# Fitting a nanobody to a polar sheet on type II secretion protein N

An exposed β-sheet lined with acids and histidines poses a particular problem: its polar groups are well served by water, and a binder must repay the cost of covering them. Here that sheet belongs to type II secretion system protein N from Rhodanobacter sp. 115, and the binder is a nanobody. The structures are computed, and every shift in binding is a prediction rather than a measurement.

Target sequence: MGARVQGIWPMQLDADAQWQNVSVDENGRRVTLGNFHLHAQGNGGVIQLELGDDGTGPLQAAGHASLSPLSWRYTLVLKPRTNDPALRQWLAGFGKLAPDGSLQLHGSGGLARLTSRMEQ

Starting nanobody: QVQLQESGGGLVQAGGSLRLSCAASERIFSRYNMGWFRQGPGKEREFAAAIKRRFGFTYYADSVKGRFTISRDNDKNTVYLQMNSLKPDDTAVYYCAAIDFLSPGLFDDEDDYDYWGQGTQVTVSS

Predicted structure:
Amino acid sequence: MGARVQGIWPMQLDADAQWQNVSVDENGRRVTLGNFHLHAQGNGGVIQLELGDDGTGPLQAAGHASLSPLSWRYTLVLKPRTNDPALRQWLAGFGKLAPDGSLQLHGSGGLARLTSRMEQ
Amino acid sequence: QVQLQESGGGLVQAGGSLRLSCAASERIFSRYNMGWFRQGPGKEREFAAAIKRRFGFTYYADSVKGRFTISRDNDKNTVYLQMNSLKPDDTAVYYCAAIDFLSPGLFDDEDDYDYWGQGTQVTVSS
Repeated sequence: MGARVQGIWPMQLDADAQWQNVSVDENGRRVTLGNFHLHAQGNGGVIQLELGDDGTGPLQAAGHASLSPLSWRYTLVLKPRTNDPALRQWLAGFGKLAPDGSLQLHGSGGLARLTSRMEQ
Repeated sequence: QVQLQESGGGLVQAGGSLRLSCAASERIFSRYNMGWFRQGPGKEREFAAAIKRRFGFTYYADSVKGRFTISRDNDKNTVYLQMNSLKPDDTAVYYCAAIDFLSPGLFDDEDDYDYWGQGTQVTVSS
């Protein structure tokens, strides 16, 4: 058995995805981001996602997410390896860059988001 | 408490090669990404290389890229650092370190690493 599912939700999962030569458009200019991989590991109804770059491209990436039927949460850190102004401009569109040029993003939703607000 | 144990340090002439090993517990290899840091005489400890527990992707400091190769052997729970074309500036104590795969940080920040070995001395003579 490769995967087990209860209802529409996978109770066990081990899957990989990859993207190569990812690029985006920034004001008519193509900006290369590089190569990325995703690993999804699910057990007991919680899916853990790990995202990263492969170490070779212009953008460093490290991300983690937890998914369940009722909630989701993620963190993501992005940092250029190069001094390409277009890459920095593209990143700045998502939030304020730290002094070292990195961008940190996070989010959550579902019932976990409500619980987090109550704890603050 | 599980520890990391480095070995393979020593004295080598410039231009030579050396391979460091870091033995870890199975628990560390199942959950942690592994890295190598180094601290030269009178310098701050700096990142050298890291390898992910899954996919085997590798990351290098610019100062060692092309000369050092990090690898892992999951059957032996061991990470290796193959150091070629060694220079006197590579003289340092080399530390193995482990970072939780769920850590949100990048690999080059030593403050994100949970476990550290005792270090092994590498000396490169001119």

Numbering is sequential along each chain, with no antibody scheme. In the starting design, our first running best, CDR2 supplies the salt bridges: K52 and R53 to target E50, and R54 to target D14 and D16. Its F55, F57 and Y59 lie alongside, while CDR3 adds F101, L102 and L106.

## F to Y at position 57

This CDR2 change is predicted to leave binding about the same. Tyrosine rests on target H37 and D54 just as phenylalanine does, and its hydroxyl finds no partner. Binder R54 also loses its hydrogen bond to target H39. The starting design stays.

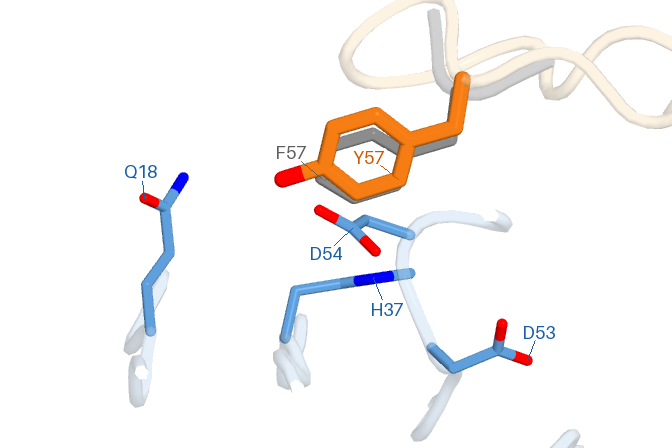
F to Y at 57 near target H37 and D54, with the old side chain gray, the new one orange and target residues blue. These views use one predicted model apiece and draw its polar contacts as dashes; only those that persist from model to model count as bonds in the text.

## F to Y at position 101, P to R at position 104

Together these CDR3 changes are computed to be roughly neutral. Either ring at 101 lies against target E50. Arginine leans on target T75, which proline only grazes, but gains no salt bridge. Neither change is kept.

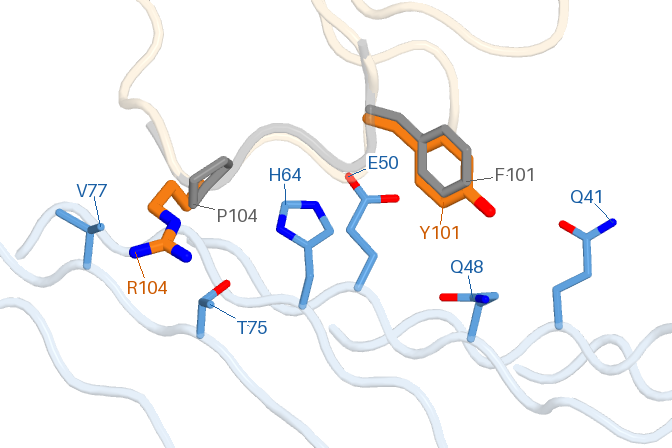
F to Y at 101 and P to R at 104, with target E50, H64 and T75.

## L to Q at position 102

Glutamine here is predicted to weaken binding. Leucine sits against target H64, whereas this candidate cannot be placed reliably on the target. Since the two residues are similar in size, I suspect the position prefers a nonpolar surface. Leucine stays.

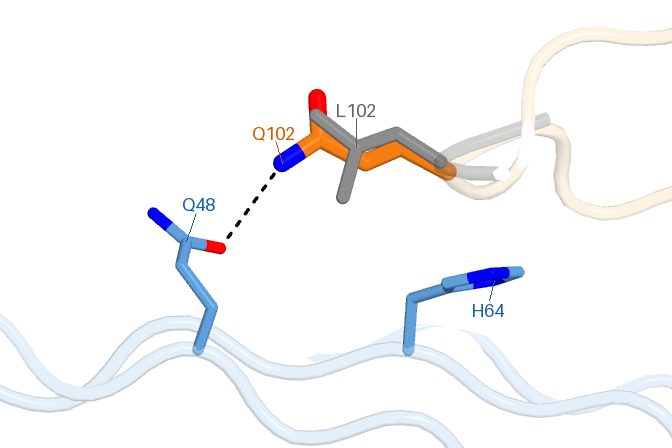
L to Q at 102, with target Q48 and H64.

## Y to M at position 59, F to P at position 101

The pair is computed to be unfavorable and is dropped. Binder Y59 hydrogen-bonds to the backbone of target D53 and lies over target D54 and G55, while binder F101 covers target E50. Methionine lacks the hydroxyl and proline constrains the loop, but with the new pose uncertain, either could be responsible.

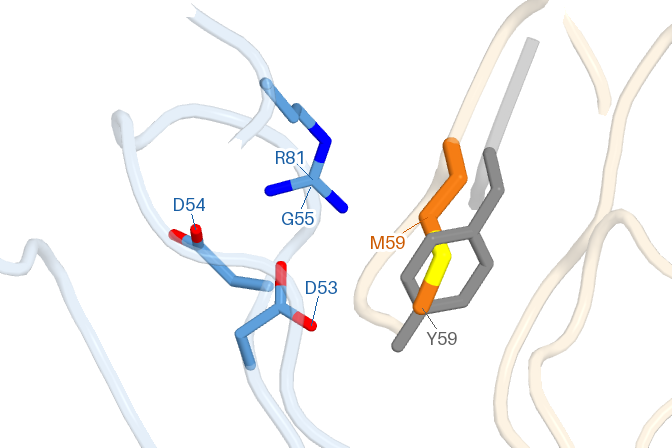
Y to M at 59, with target D53, D54, G55 and R81.

## F to M at position 57, L to A at position 102

These changes are predicted to destabilize the complex, so the running best stands. They remove the ring from target H37 and D54 and shorten the side chain facing target H64. Thinner packing in both loops is a plausible cause, though there is no dependable pose to confirm it.

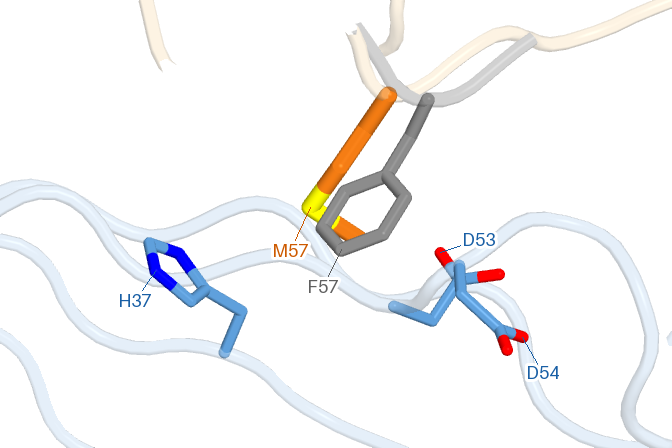
F to M at 57, with target H37, D53 and D54.

## L to I at position 102

Isoleucine is predicted to strengthen binding, and this candidate becomes the running best. The side chain's contact moves from target H64 to Q48. Binder F101 also reaches target Q48, and binder N33 gains a hydrogen bond to target E50. Branching nearer the backbone may reseat CDR3 while keeping the position nonpolar.

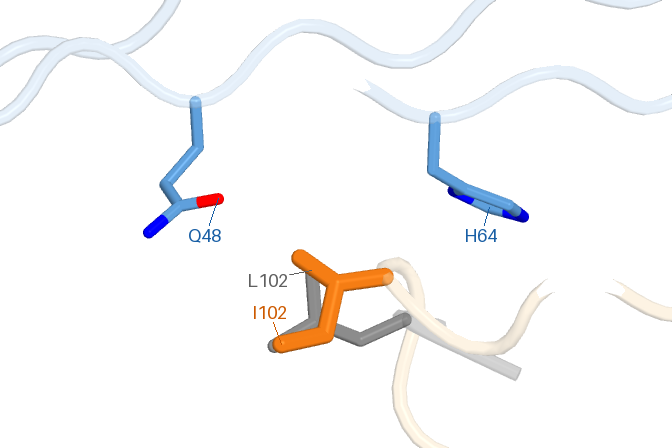
L to I at 102, with target Q48 and H64.

## I to S at position 102, G to Y at position 105

This combination is computed to be strongly unfavorable and is discarded. Serine gives up the hydrocarbon that meets target Q48, and tyrosine adds bulk where glycine just brushes target A62. Lost packing or crowding could each account for it, as the candidate has no well-defined pose.

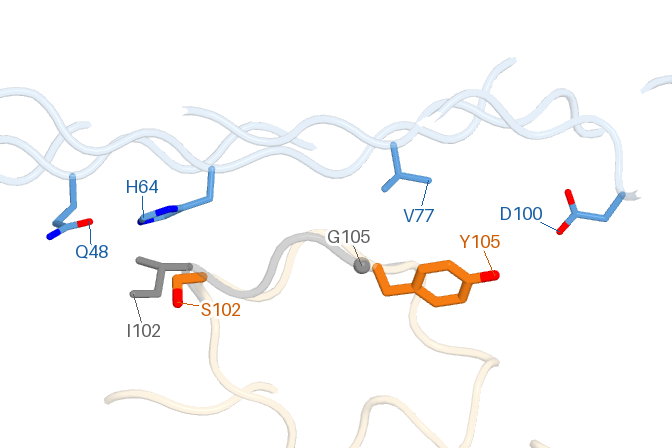
I to S at 102 and G to Y at 105, with target Q48, H64 and V77.

## K to F at position 52, R to E at position 54

Binding is predicted to weaken sharply, and neither change survives. In the running best, K52 pairs with target E50 and R54 with target D14 and D16. The candidate removes one positive charge and reverses the other, which probably suits this acidic patch poorly, although its placement is uncertain.

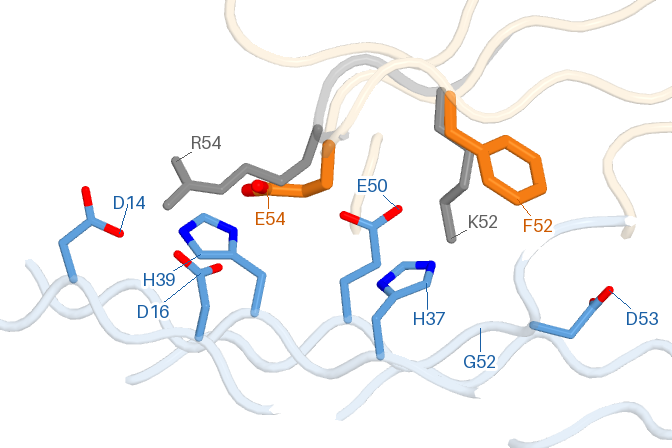
K to F at 52 and R to E at 54, laid onto the earlier design's pose, with target D14, D16, H37 and E50.

## K to R at position 52, F to W at position 55

These changes are predicted to stabilize the complex greatly, and both enter the running best. Arginine keeps the salt bridge to target E50 and adds a hydrogen bond to the backbone of target A61. Where phenylalanine touches target D16 and H37, tryptophan spreads across H37, L38, H39 and E50 and hydrogen-bonds to D16.

The indole offers both a broad face and a donor, which seems apt for this polar sheet, but its share cannot be separated from arginine's. The gain comes despite losing binder N33's bond to target E50 and binder I102's contact with target Q48.

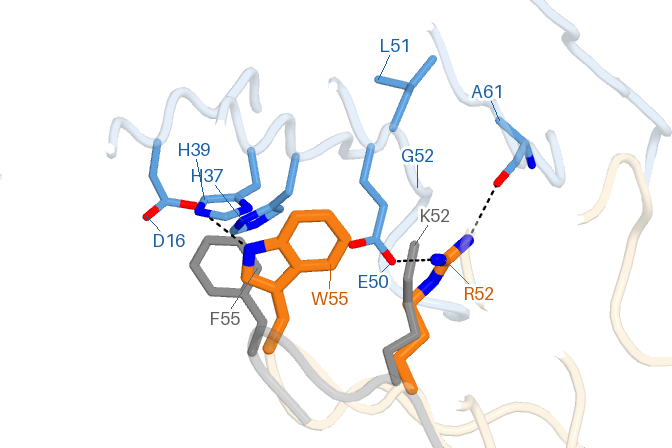
K to R at 52 and F to W at 55, with target D16, H37, H39, E50 and A61.

## F to Y at position 57, L to K at position 106

This candidate is computed to be favorable and takes over as the running best. Y57 retains the ring's packing and now hydrogen-bonds to target Q18 and H37. K106 gives up leucine's contacts with target Q60 and A61, still lies along V77 and K79, and forms a salt bridge to target D100.

Binder R54 also pairs with target E50 and binder W55 gains a hydrogen bond to target H37, while binder R52 loses its backbone bond. Tyrosine alone made little difference earlier, but its neighbors have since changed, so lysine cannot simply take the credit.

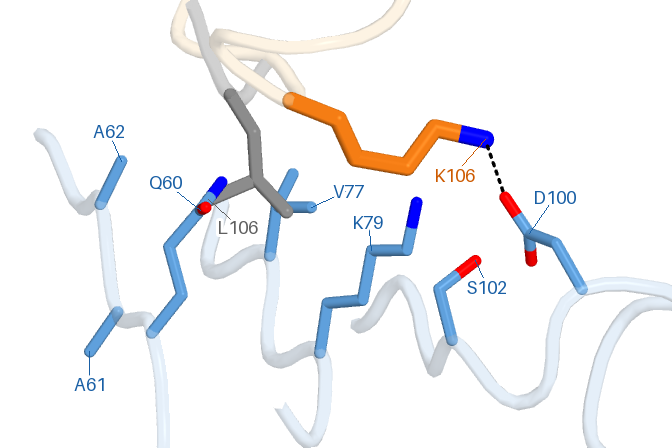
L to K at 106, with target Q60, V77, K79 and D100.

## Y to L at position 57

Leucine is predicted to destabilize the complex severely, so tyrosine stays. It still touches target H37 and D54, but loses D53 and the hydrogen bonds to Q18 and H37. Binder W55 also loses its bond to target H37, and binder R54 switches from target E50 to D16. I infer that an aromatic ring here helps seat the whole loop.

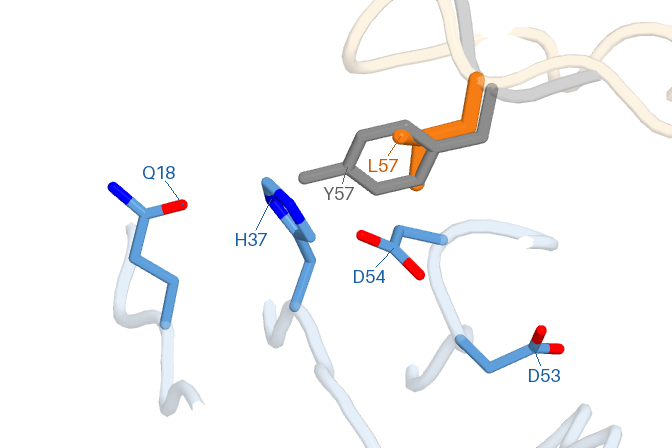
Y to L at 57, with target Q18, H37, D53 and D54.

## R to Y at position 53, P to Y at position 104

A large weakening of binding is predicted, and both changes are dropped. Binder R53 pairs with target E50, whereas Y53 makes no lasting contact. Binder P104, by now nestled on target A62, G63, H64 and T75, gives way to a tyrosine that meets target T75 and V77 and hydrogen-bonds to target Q104. The lost salt bridge and lost close fit may outweigh that new bond.

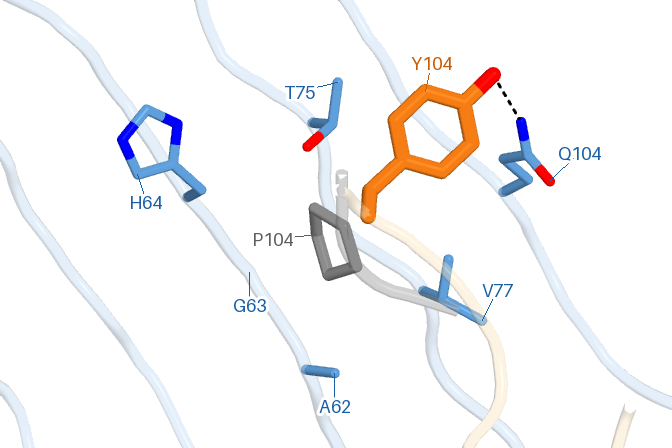
P to Y at 104, with target A62, H64, T75, V77 and Q104.

## W to H at position 55, G to F at position 105

The two changes are computed to be highly unfavorable and are not kept. Histidine can hydrogen-bond but is probably too small to span target H37 through L51 as tryptophan does. Phenylalanine adds bulk where glycine skims target Q60, A62 and V77. No trustworthy pose emerges to tell these effects apart.

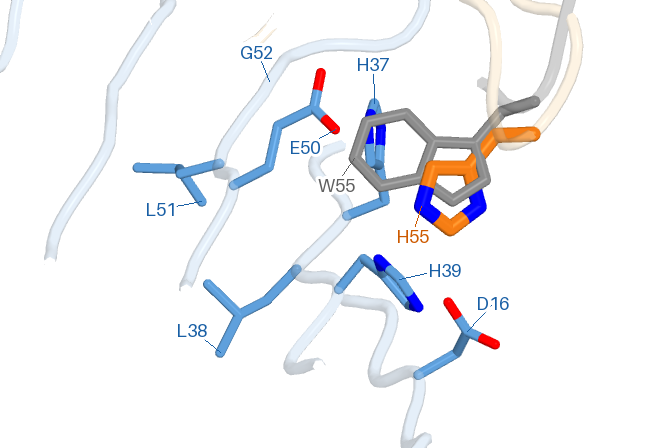
W to H at 55, with target D16, H37, H39 and E50.

## R to P at position 53, I to Y at position 102

The complex is predicted to be far less stable, leaving the running best in place. Proline gives up the salt bridge to target E50 and finds no steady partner. Tyrosine still lies on target H64, but without the hydrogen bond that binder I102's backbone now makes to it. Either loss could matter.

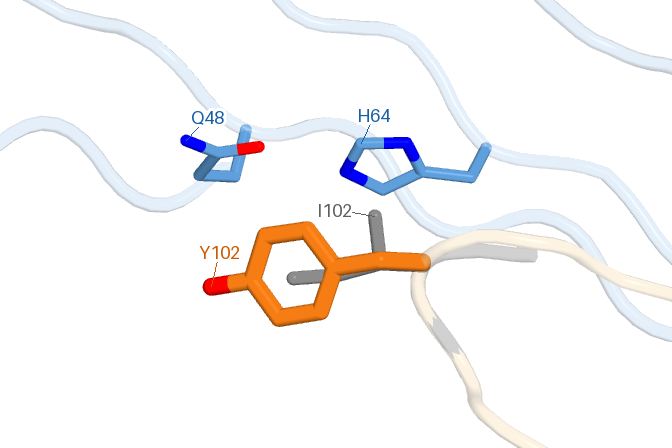
I to Y at 102, with target Q48 and H64.

## W to I at position 55, I to N at position 102

This pair is predicted to weaken binding greatly and is set aside. Isoleucine's side chain cannot supply tryptophan's hydrogen bonds to target D16 and H37, and asparagine makes the side chain facing target H64 polar. Both are plausible costs, but the pose is too uncertain to show them.

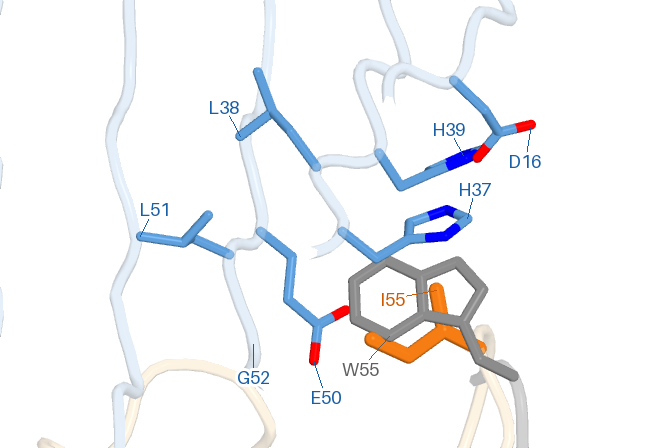
W to I at 55, with target D16, H37, H39 and E50.

## What this target wants

The best design carries R52, W55, Y57, I102 and K106. It has a confidently modelled interface and is predicted to bind far more strongly than the starting nanobody.

Final nanobody: QVQLQESGGGLVQAGGSLRLSCAASERIFSRYNMGWFRQGPGKEREFAAAIRRRWGYTYYADSVKGRFTISRDNDKNTVYLQMNSLKPDDTAVYYCAAIDFISPGKFDDEDDYDYWGQGTQVTVSS

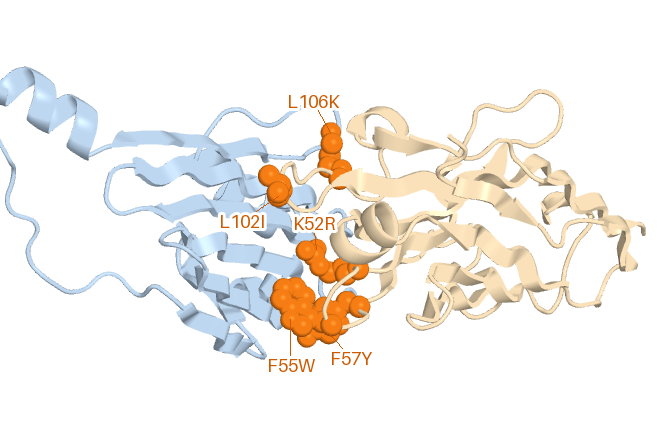
The final complex, with the target pale blue, the binder pale orange and the changed side chains as orange spheres.

In CDR2, the predictions favor positive charge at binder positions 52 to 54, all paired with target E50. Beside them belong aromatics that can also hydrogen-bond: tryptophan at 55 and tyrosine at 57 around target H37, and tyrosine at 59 against the backbone of target D53.

In CDR3 they favor an aromatic at 101, isoleucine at 102 beside target H64, and lysine at 106 reaching target D100. Binder D108 pairs with target K79, while binder D109 remains close to the like charge of target D100.

The clearest things to avoid are leucine at 57 and glutamine at 102, each computed to be unfavorable alone. Removing CDR2's positive charges, shrinking 55 and putting a ring in place of G105 also fare poorly in the predictions, though each appears only alongside another change.